The target is a calcium-binding protein from Bacillaceae.

Target sequence: MLNITKDLTDEFDIGRNWISIIQESVTFPFKAEVGDWQEWGSPVQEGDQVKVHRIDDFYDNLYGLIVNTRLGRKKYHLPLVDLEPIDLSKEQAAVIDDYKVWFSNR

Starting nanobody, numbered sequentially along the chain rather than by an antibody scheme: EVQLVESGGGLVQPGGSLRLSCAASGGTIGNALIGWFRQAPGKEREFVAAINRLFGYIAYADSVKGRFTISADNSKNTAYLQMNSLKPEDTAVYYCAKRLSRNSADWGQGTLVTVSS

Modelled complex:
């Protein structure tokens, strides 16, 4: 019981820390492709290319970090974990990949 | 884990209105993704409407746009589907659902809506 409560607190603290790491390490805006994204009624589809403009100062326990994107002229909020960077350096893309690995094992 | 109970179904004439409720217990609906689905006899369950305040969207199936409105009231821990200008083809069992994980959801038991003269 105590470990479960502590683990959730640690998860949110670590997730918010990822916001800072990514903001400091990754150049915005960057292009990304939407991966296996299937949300009820979502206007965004797998394979869409979006421009990622910034990361929200918020961590969700189900979806993780949320980013503000554009698909053409329209704005969408999407989970970072579901995006594959296209035009980042290998080093910057690795930061995002490290986040995704953490989120998968959190 | 959240338990969902739909209510508000019934028999209504074409052109009429009904308001469905989806009351949650055992947890909050919060910013969760809530959806309404329906299943007519002999047909597959189909998407009707979704509200997701986390991603900032509300979406409707084309067949219900302009007639149905989804909403949520966190103070009552309840989601709603306002159904106006009902048609016989809207006849179905209506289900609400709350996303639990990327691959799963909690579902209510369903509430029957019959639109008939």
């Amino acid at each position: 019981m105590l470990n479960i409560t502590k683990d959730l607190t640690d998860e949110f603290d670590i997730g918010r820390n990822w916001i800072s790491i990514i903001q400091e390490s990754v150049t915005f805006p960057f292009k990304a492709e939407v991966g296996d994204w299937q949300e009820w009624g979502s206007p965004v589809q797998e394979g869409d290319q979006v421009k990622v403009h910034r990361i929200d100062d918020f961590y969700d326990n189900l979806y993780g970090l949320i980013v503000n994107t554009r698909l053409g002229r329209k704005k969408y909020h999407l989970p970072l974990v579901d995006l594959e960077p296209i035009d980042l350096s290998k080093e910057q893309a690795a930061v995002i990949d490290d986040y995704k690995v953490w989120f998968s094992n959190r | 884990e959240v338990q969902l109970v739909e209510s508000g179904g019934g028999l209504v004439q074409p052109g009429g209105s009904l308001r469905l409720s989806c009351a949650a217990s055992g947890g909050t609906i919060g910013n969760a993704l809530i959806g309404w689905f329906r299943q007519a006899p002999g047909k597959e369950r189909e998407f009707v409407a979704a509200i997701n305040r986390l991603f900032g969207y509300i979406a409707y199936a084309d067949s219900v746009k302009g007639r149905f409105t989804i909403s949520a009231d966190n103070s009552k821990n309840t989601a709603y589907l306002q159904m106006n200008s009902l048609k016989p083809e809207d006849t179905a069992v209506y289900y609400c659902a709350k996303r639990l994980s990327r691959n799963s959801a909690d579902w209510g038991q369903g509430t029957l809506v019959t639109v008939s003269s």

All structures and binding changes here are computational predictions, not laboratory measurements.

The first variant is L54I+S101I. Binder Leu54, in CDR2, rests against target Phe58, Asp60, Tyr63 and Ile66, while Ser101, in CDR3, grazes target Leu62. Once L54I+S101I is introduced, the predicted interaction weakens, and the starting design remains the incumbent, the best so far. The variant cannot be placed reliably on the target, and neither substitution can yet be singled out.

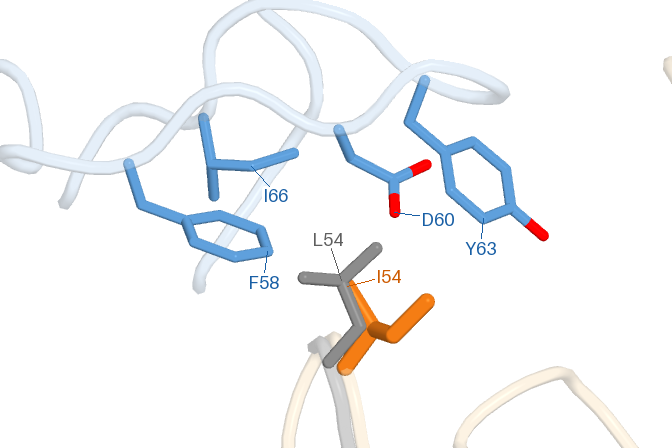
L54I beside target Phe58, Asp60, Tyr63 and Ile66, with the old side chain gray, the new one orange and target residues blue. The close-ups each come from a single predicted structure, whose polar contacts are dashed; the description keeps to bonds found in a majority of the models.

A32G removes a methyl group from a CDR1 residue that has no steady contact with the target. Honestly, the mutant looks like a step backward in the prediction, and it is dropped. Its placement is uncertain, and contacts do not explain the loss. Glycine may make the loop too flexible.

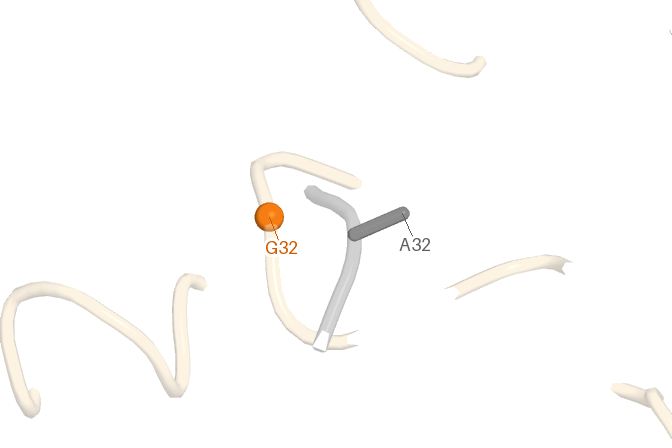
A32G, with no target residue near enough to be drawn.

G35L adds a branched side chain at the end of CDR1, where Gly35 just brushes target Trp40. Per the model, G35L probably impairs recognition severely. No dependable binding geometry emerges. In the incumbent, binder Leu33, Phe37, Phe47, Ala50, Ala97, Arg99 and Ala105 surround that tryptophan, so leucine plausibly fills space its ring needs.

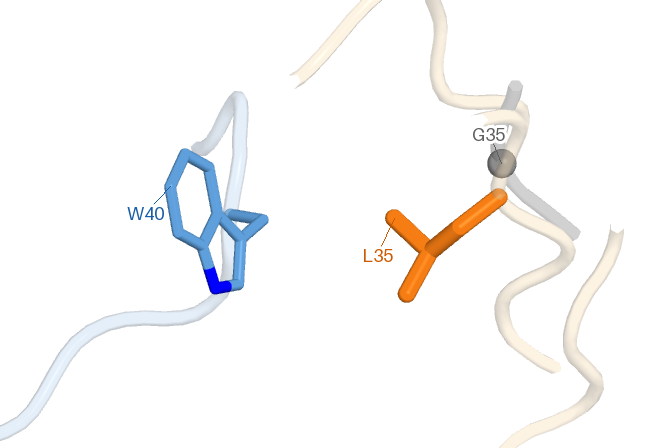
G35L next to target Trp40.

L54I now comes alone, reshaping the side chain that meets target Phe58, Asp60, Tyr63 and Ile66. The variant is predicted to bind about as well as the incumbent, which stays. Isoleucine keeps only the contact with Ile66, so the leucine's wider reach seems dispensable. The first variant's loss therefore points to S101I, or to the combination.

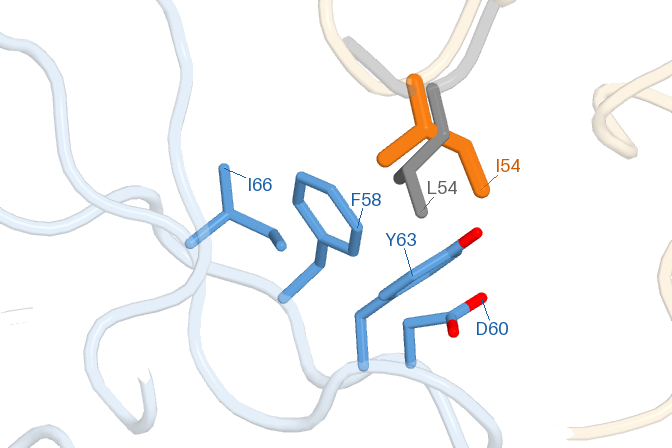
L54I on its own, with target Phe58, Asp60, Tyr63 and Ile66.

R102V replaces a CDR3 arginine that leans on target Tyr63 and forms a salt bridge with target Asp82. Once R102V is introduced, the interaction is predicted to weaken, and arginine is retained. The model no longer settles on a clear arrangement. Short, uncharged valine cannot pair with an aspartate, a likely reason for the loss.

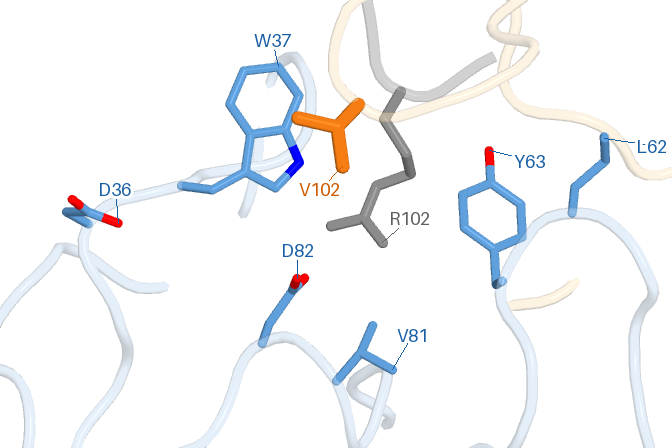
R102V among target Asp36, Trp37, Leu62, Tyr63, Val81 and Asp82.

G35F+F55Y changes the glycine beside target Trp40 and a CDR2 phenylalanine that lies against target Trp37, Tyr63, Ile66, His77, Leu78 and Pro79. Honestly, the modelled mutant looks like a long step backward. It has no trustworthy docked position. Crowding at binder position 35 could account for this, so little is learned about tyrosine at 55.

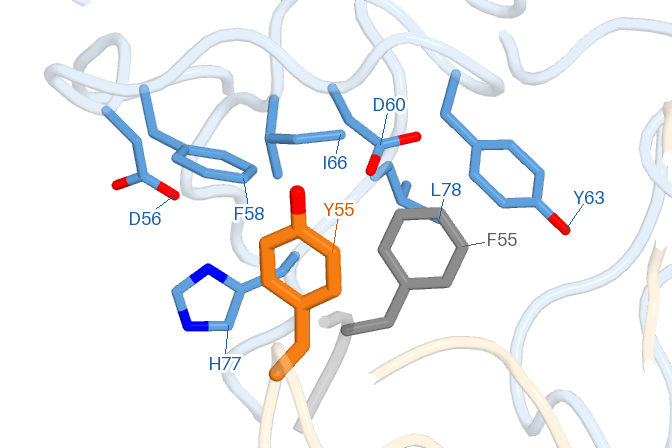
F55Y, with the variant laid onto the earlier design's pose, near target Asp56, Phe58, Asp60, Tyr63, Ile66, His77 and Leu78.

G35D+S101V alters binder residues that lightly touch target Trp40 and Leu62, respectively. Per the model, the pair probably impairs recognition greatly. The complex is again poorly defined. Aspartate would bring both bulk and charge into the tryptophan's largely nonpolar pocket, although valine may share the blame.

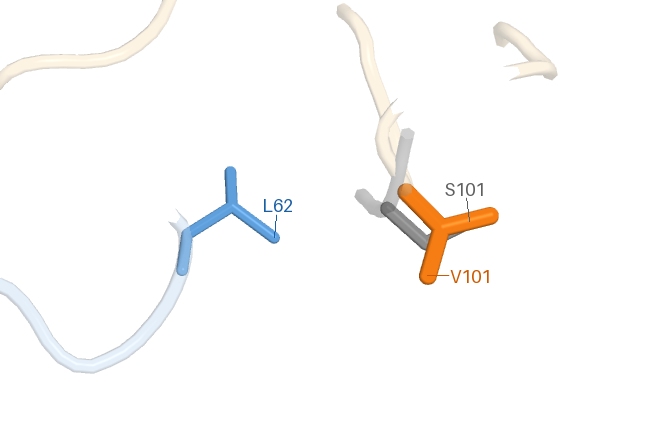
S101V beside target Leu62.

R99K+R102G changes two CDR3 arginines. Arg99 pairs with target Glu39 and lies against Trp40, while Arg102 meets target Tyr63 and Asp82. The variant is predicted to bind less avidly than the incumbent. Its contacts cannot be read with confidence. Lysine preserves the charge at 99, so losing Arg102, already costly with valine, may be explanation enough.

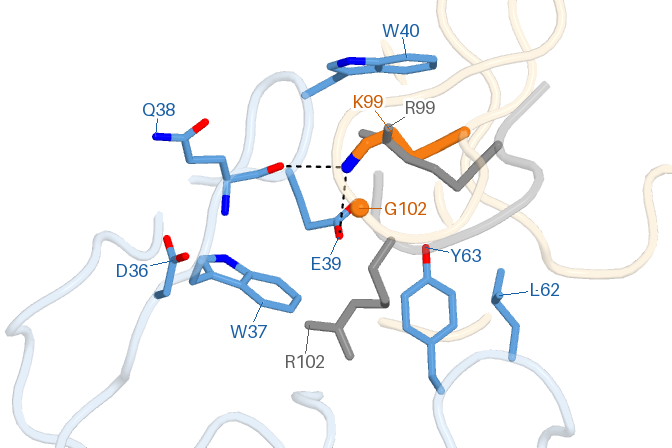
R99K+R102G with target Asp36, Trp37, Gln38, Glu39, Trp40, Leu62 and Tyr63.

G56R+N103R places arginines in CDR2 and CDR3, at positions with no steady target contact. Once they are introduced, the predicted interaction strengthens, and this variant becomes the incumbent. Binder Arg56 reaches target His77, and binder Tyr57 gains contact with target Gly41, while Arg103 finds no lasting partner. The wider footprint may help, as may added positive charge near an acidic target, but the substitutions cannot be credited separately.

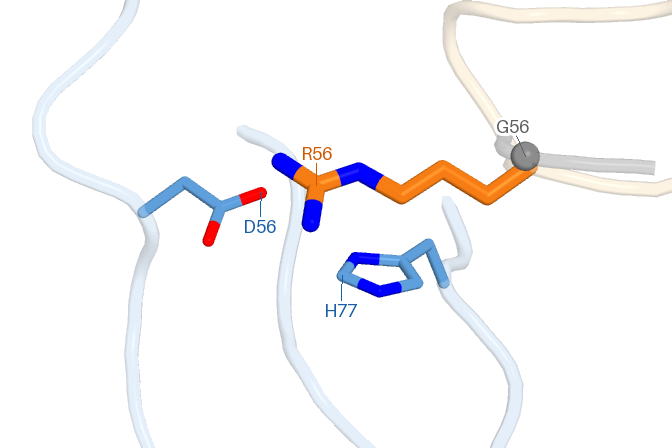
G56R with target Asp56 and His77.

L33M lengthens a CDR1 side chain that sits against target Glu39 and Trp40. Honestly, the mutant looks like a wash in the prediction, so leucine stays. Methionine keeps the same partners, suggesting that either nonpolar residue serves. Binder Phe55 also picks up target Glu39, and binder Arg103 forms a salt bridge with target Asp36, without evident benefit.

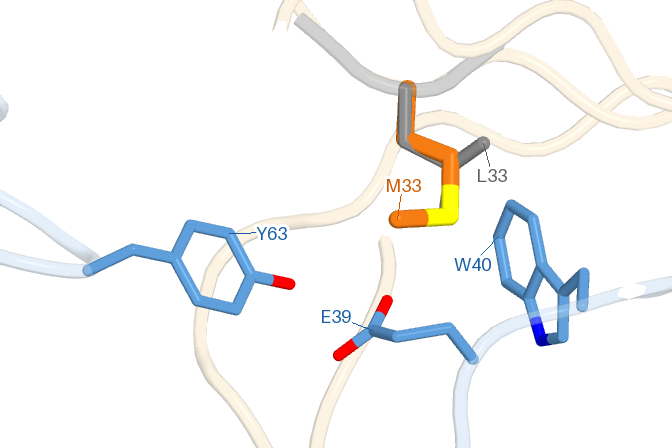
L33M beside target Glu39, Trp40 and Tyr63.

L33R+F55I changes that same leucine by target Glu39 and Trp40, along with the phenylalanine spanning target Trp37, Tyr63, Ile66 and His77 through Pro79. Per the model, this probably impairs recognition severely. Binder Arg33 forms a salt bridge with Glu39 and a hydrogen bond to Tyr63, but leaves Trp40. Binder Ile55 gains Glu39 and loses Trp37, Leu78 and Pro79. Further hydrogen bonds appear from binder Asn52 and Tyr57, yet the polar gains apparently cannot repay the lost nonpolar packing.

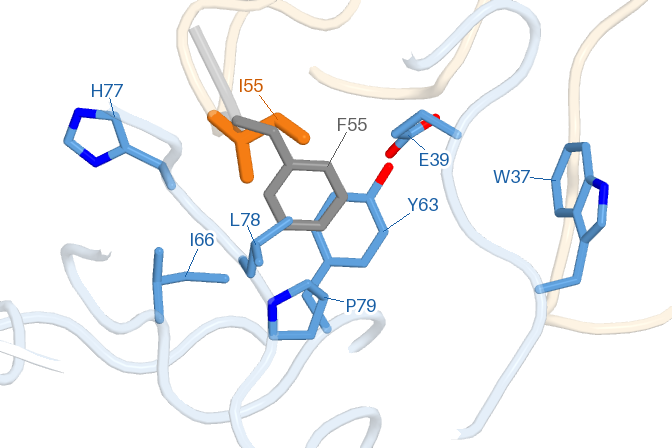
F55I among target Trp37, Glu39, Tyr63, Ile66, His77, Leu78 and Pro79.

F55D+L100S replaces the phenylalanine on the target's Tyr63, Ile66 and Pro79 patch and a CDR3 leucine that grazes target Leu62. The variant is expected to bind far less avidly than the incumbent. Binder Asp55 retains only target His77, while Ser100 still skims Leu62. Binder Leu54 also loses target Tyr63 and Ile66, and binder Ala50 loses target Trp40. A charge on this mostly nonpolar patch is the likelier culprit, though it is not tested alone.

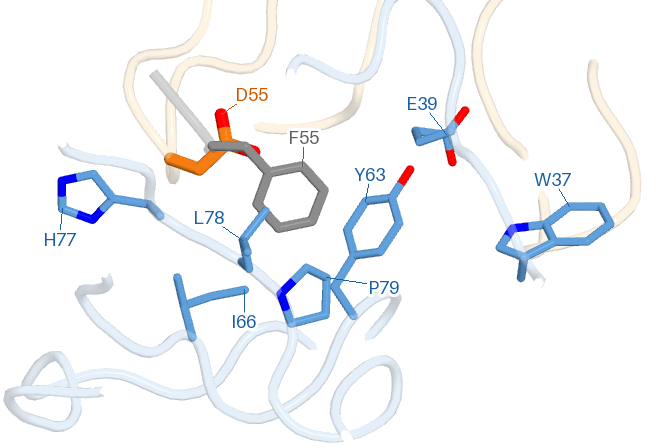
F55D among target Trp37, Glu39, Tyr63, Ile66, His77, Leu78 and Pro79.

I34M+R56G changes a CDR1 isoleucine with only a glancing contact to target Trp40 and removes the arginine resting on target His77. Once the pair is introduced, the modelled interaction weakens. Methionine touches Trp40 just as lightly, but glycine loses His77. Binder Phe55 also lets go of target Leu78, and binder Tyr57 of target Gly41. This supports a role for Arg56, although methionine could contribute to the loss.

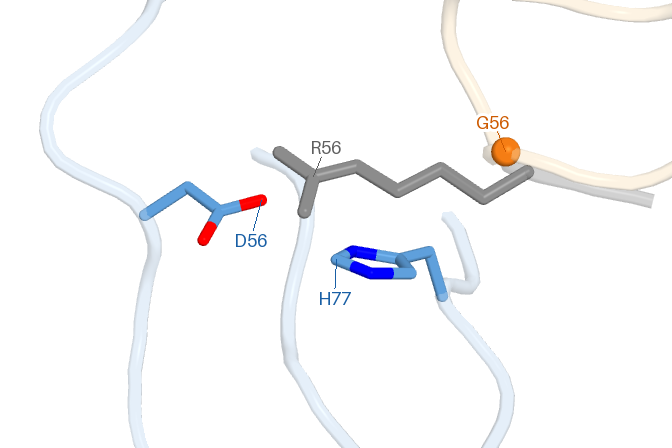
R56G with target Asp56 and His77.

G35K puts a long, positively charged side chain in place of the glycine bordering target Trp40. Honestly, the computed mutant looks like a major step backward. No convincing complex is found. Aliphatic, aromatic, acidic and basic replacements have now all accompanied large predicted losses, which suggests that the problem is room rather than any particular chemistry.

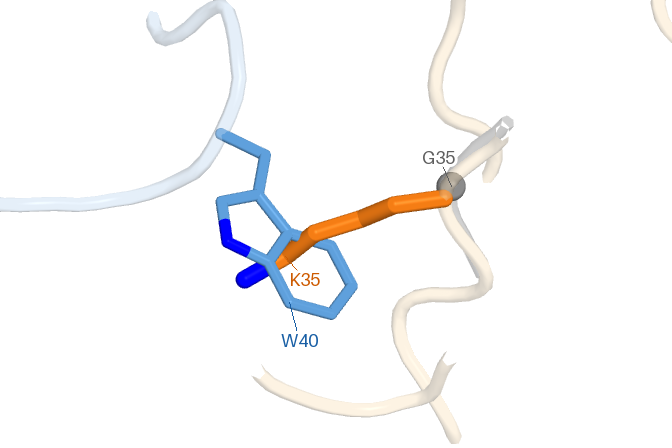
G35K near target Trp40, with the variant laid onto the earlier design's pose.

L54V+R99E shortens the leucine against target Phe58, Asp60, Tyr63 and Ile66 and reverses the charge of the arginine that meets target Glu39 and Trp40. Per the model, the pair probably enhances recognition, and it becomes the incumbent. Binder Val54 keeps Tyr63 and Ile66. Binder Glu99 sits close to the like-charged Glu39 but hydrogen bonds to Tyr63. That tyrosine also gains packing from binder Ala32 and hydrogen bonds from binder Asn52 and the Leu33 backbone, while binder Phe55 loses target Leu78. Better engagement of Tyr63 may outweigh the repulsion, though neither substitution is isolated.

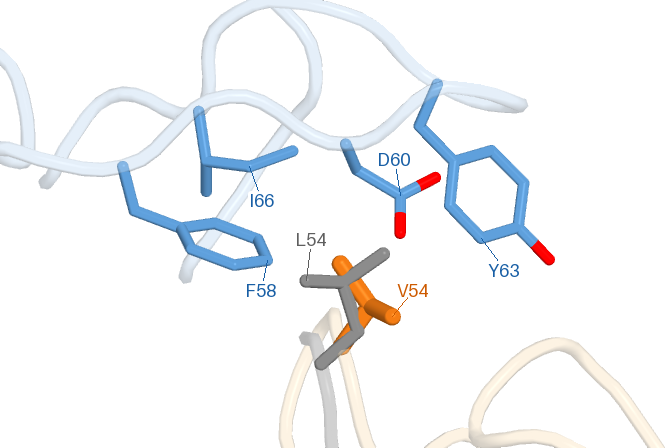
L54V with target Phe58, Asp60, Tyr63 and Ile66.

F55L trims the ring that now touches target Trp37, Glu39, Tyr63, Ile66, His77 and Pro79. The variant is predicted to bind more avidly than the incumbent and replaces it. Leucine keeps Tyr63, Ile66 and Pro79, and binder Arg102 gains target Leu62. Binder Ala32 and the Leu33 backbone release Tyr63, and Val54 releases Ile66. The shorter contact list does not itself explain the gain. Leucine may simply fit better, preserving the Pro79 contact that the isoleucine and aspartate variants lack.

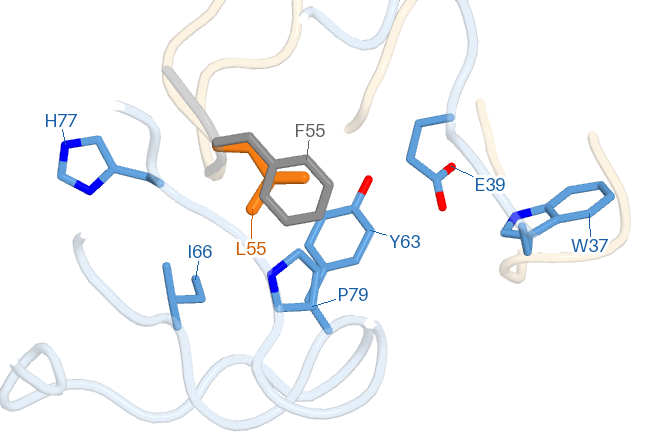
F55L among target Trp37, Glu39, Tyr63, Ile66, His77 and Pro79.

E99W replaces the glutamate that lies near target Glu39, touches Leu62 and hydrogen bonds to Tyr63. Once E99W is introduced, the predicted interaction weakens, so glutamate stays. The new tryptophan settles against target Gln38, Glu39 and Trp40, and binder Asn52 and Tyr57 gain hydrogen bonds to Glu39. However, the bond from position 99 to Tyr63 disappears, and binder Arg102 loses Leu62, Tyr63 and its salt bridge to Glu39. Relieving the repulsion apparently does not make up for disturbing this network.

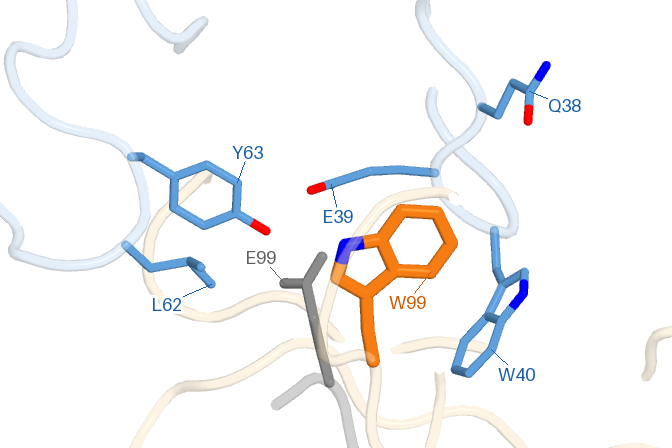
E99W with target Gln38, Glu39, Trp40, Leu62 and Tyr63.

L33V+R56K shortens the leucine on target Glu39 and Trp40 and exchanges the arginine on target His77 for lysine. Honestly, the mutant looks like a step backward in the model, and it is set aside. Binder Val33 keeps Trp40 but trades Glu39 for Tyr63, Lys56 still reaches His77, and binder Glu99 shifts from target Leu62 to Trp40. Valine may be too short, or lysine a poorer partner for histidine; the contacts do not settle which.

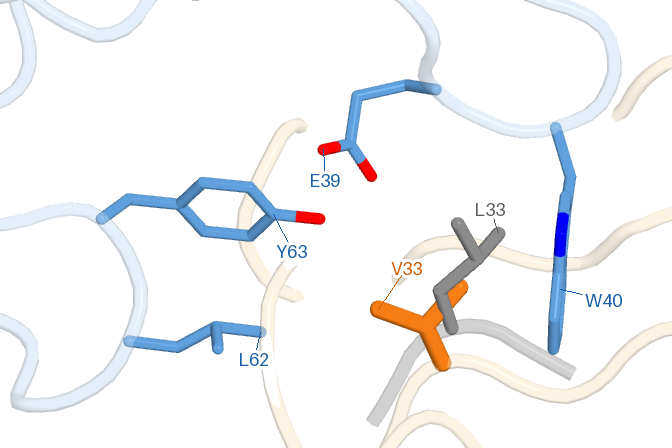
L33V with target Glu39, Trp40, Leu62 and Tyr63.

The best design overall carries L54V+F55L+G56R+R99E+N103R. It has a confidently modelled interface and is predicted to bind far better than the starting nanobody.

Final sequence: EVQLVESGGGLVQPGGSLRLSCAASGGTIGNALIGWFRQAPGKEREFVAAINRVLRYIAYADSVKGRFTISADNSKNTAYLQMNSLKPEDTAVYYCAKELSRRSADWGQGTLVTVSS

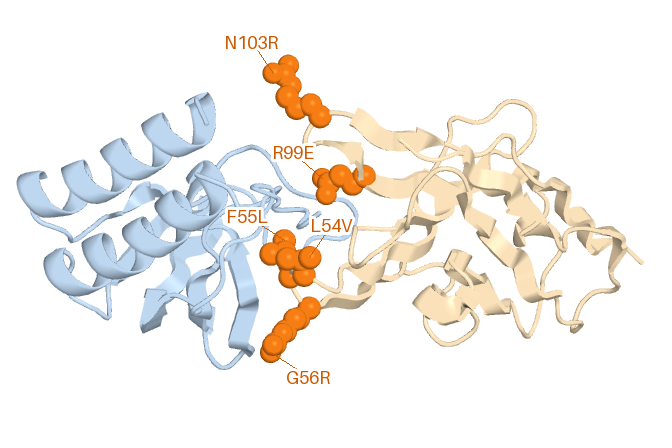
The final complex, with the target pale blue, the binder pale orange and the side chains that differ from the start as orange spheres.

The predictions favor, first, a roomy nonpolar pocket for target Trp40. Binder Phe37 and Phe47 supply aromatic walls, Ala50, Ala97 and Ala105 line it with small side chains, and position 33 accepts leucine or methionine. Glycine is preferred at 35. Nearby, binder Tyr57 hydrogen bonds to the Trp40 backbone and covers target Gly41 through Pro43.

They also favor close engagement of target Tyr63, through hydrogen bonds from binder Asn52 and Glu99 and packing from compact aliphatic residues at 54 and 55. Position 54 tolerates some variation, while leucine at 55, reaching target Ile66 and Pro79, is the clearest gain from a single substitution. Arginine suits binder position 56, against target His77, and position 102, where it bridges to target Glu39 and Asp82. Arg103 is carried along without a demonstrated role.

The changes to avoid are bulk at binder position 35, glycine at 32, tryptophan at 99 and loss of Arg102. Charge at 33 or 55 and branched nonpolar residues at 101 are also suspect, though they appear only in combinations. Extra salt bridges alone are a poor guide here: the predictions favor designs that keep target Trp40 enclosed and Tyr63 well supported.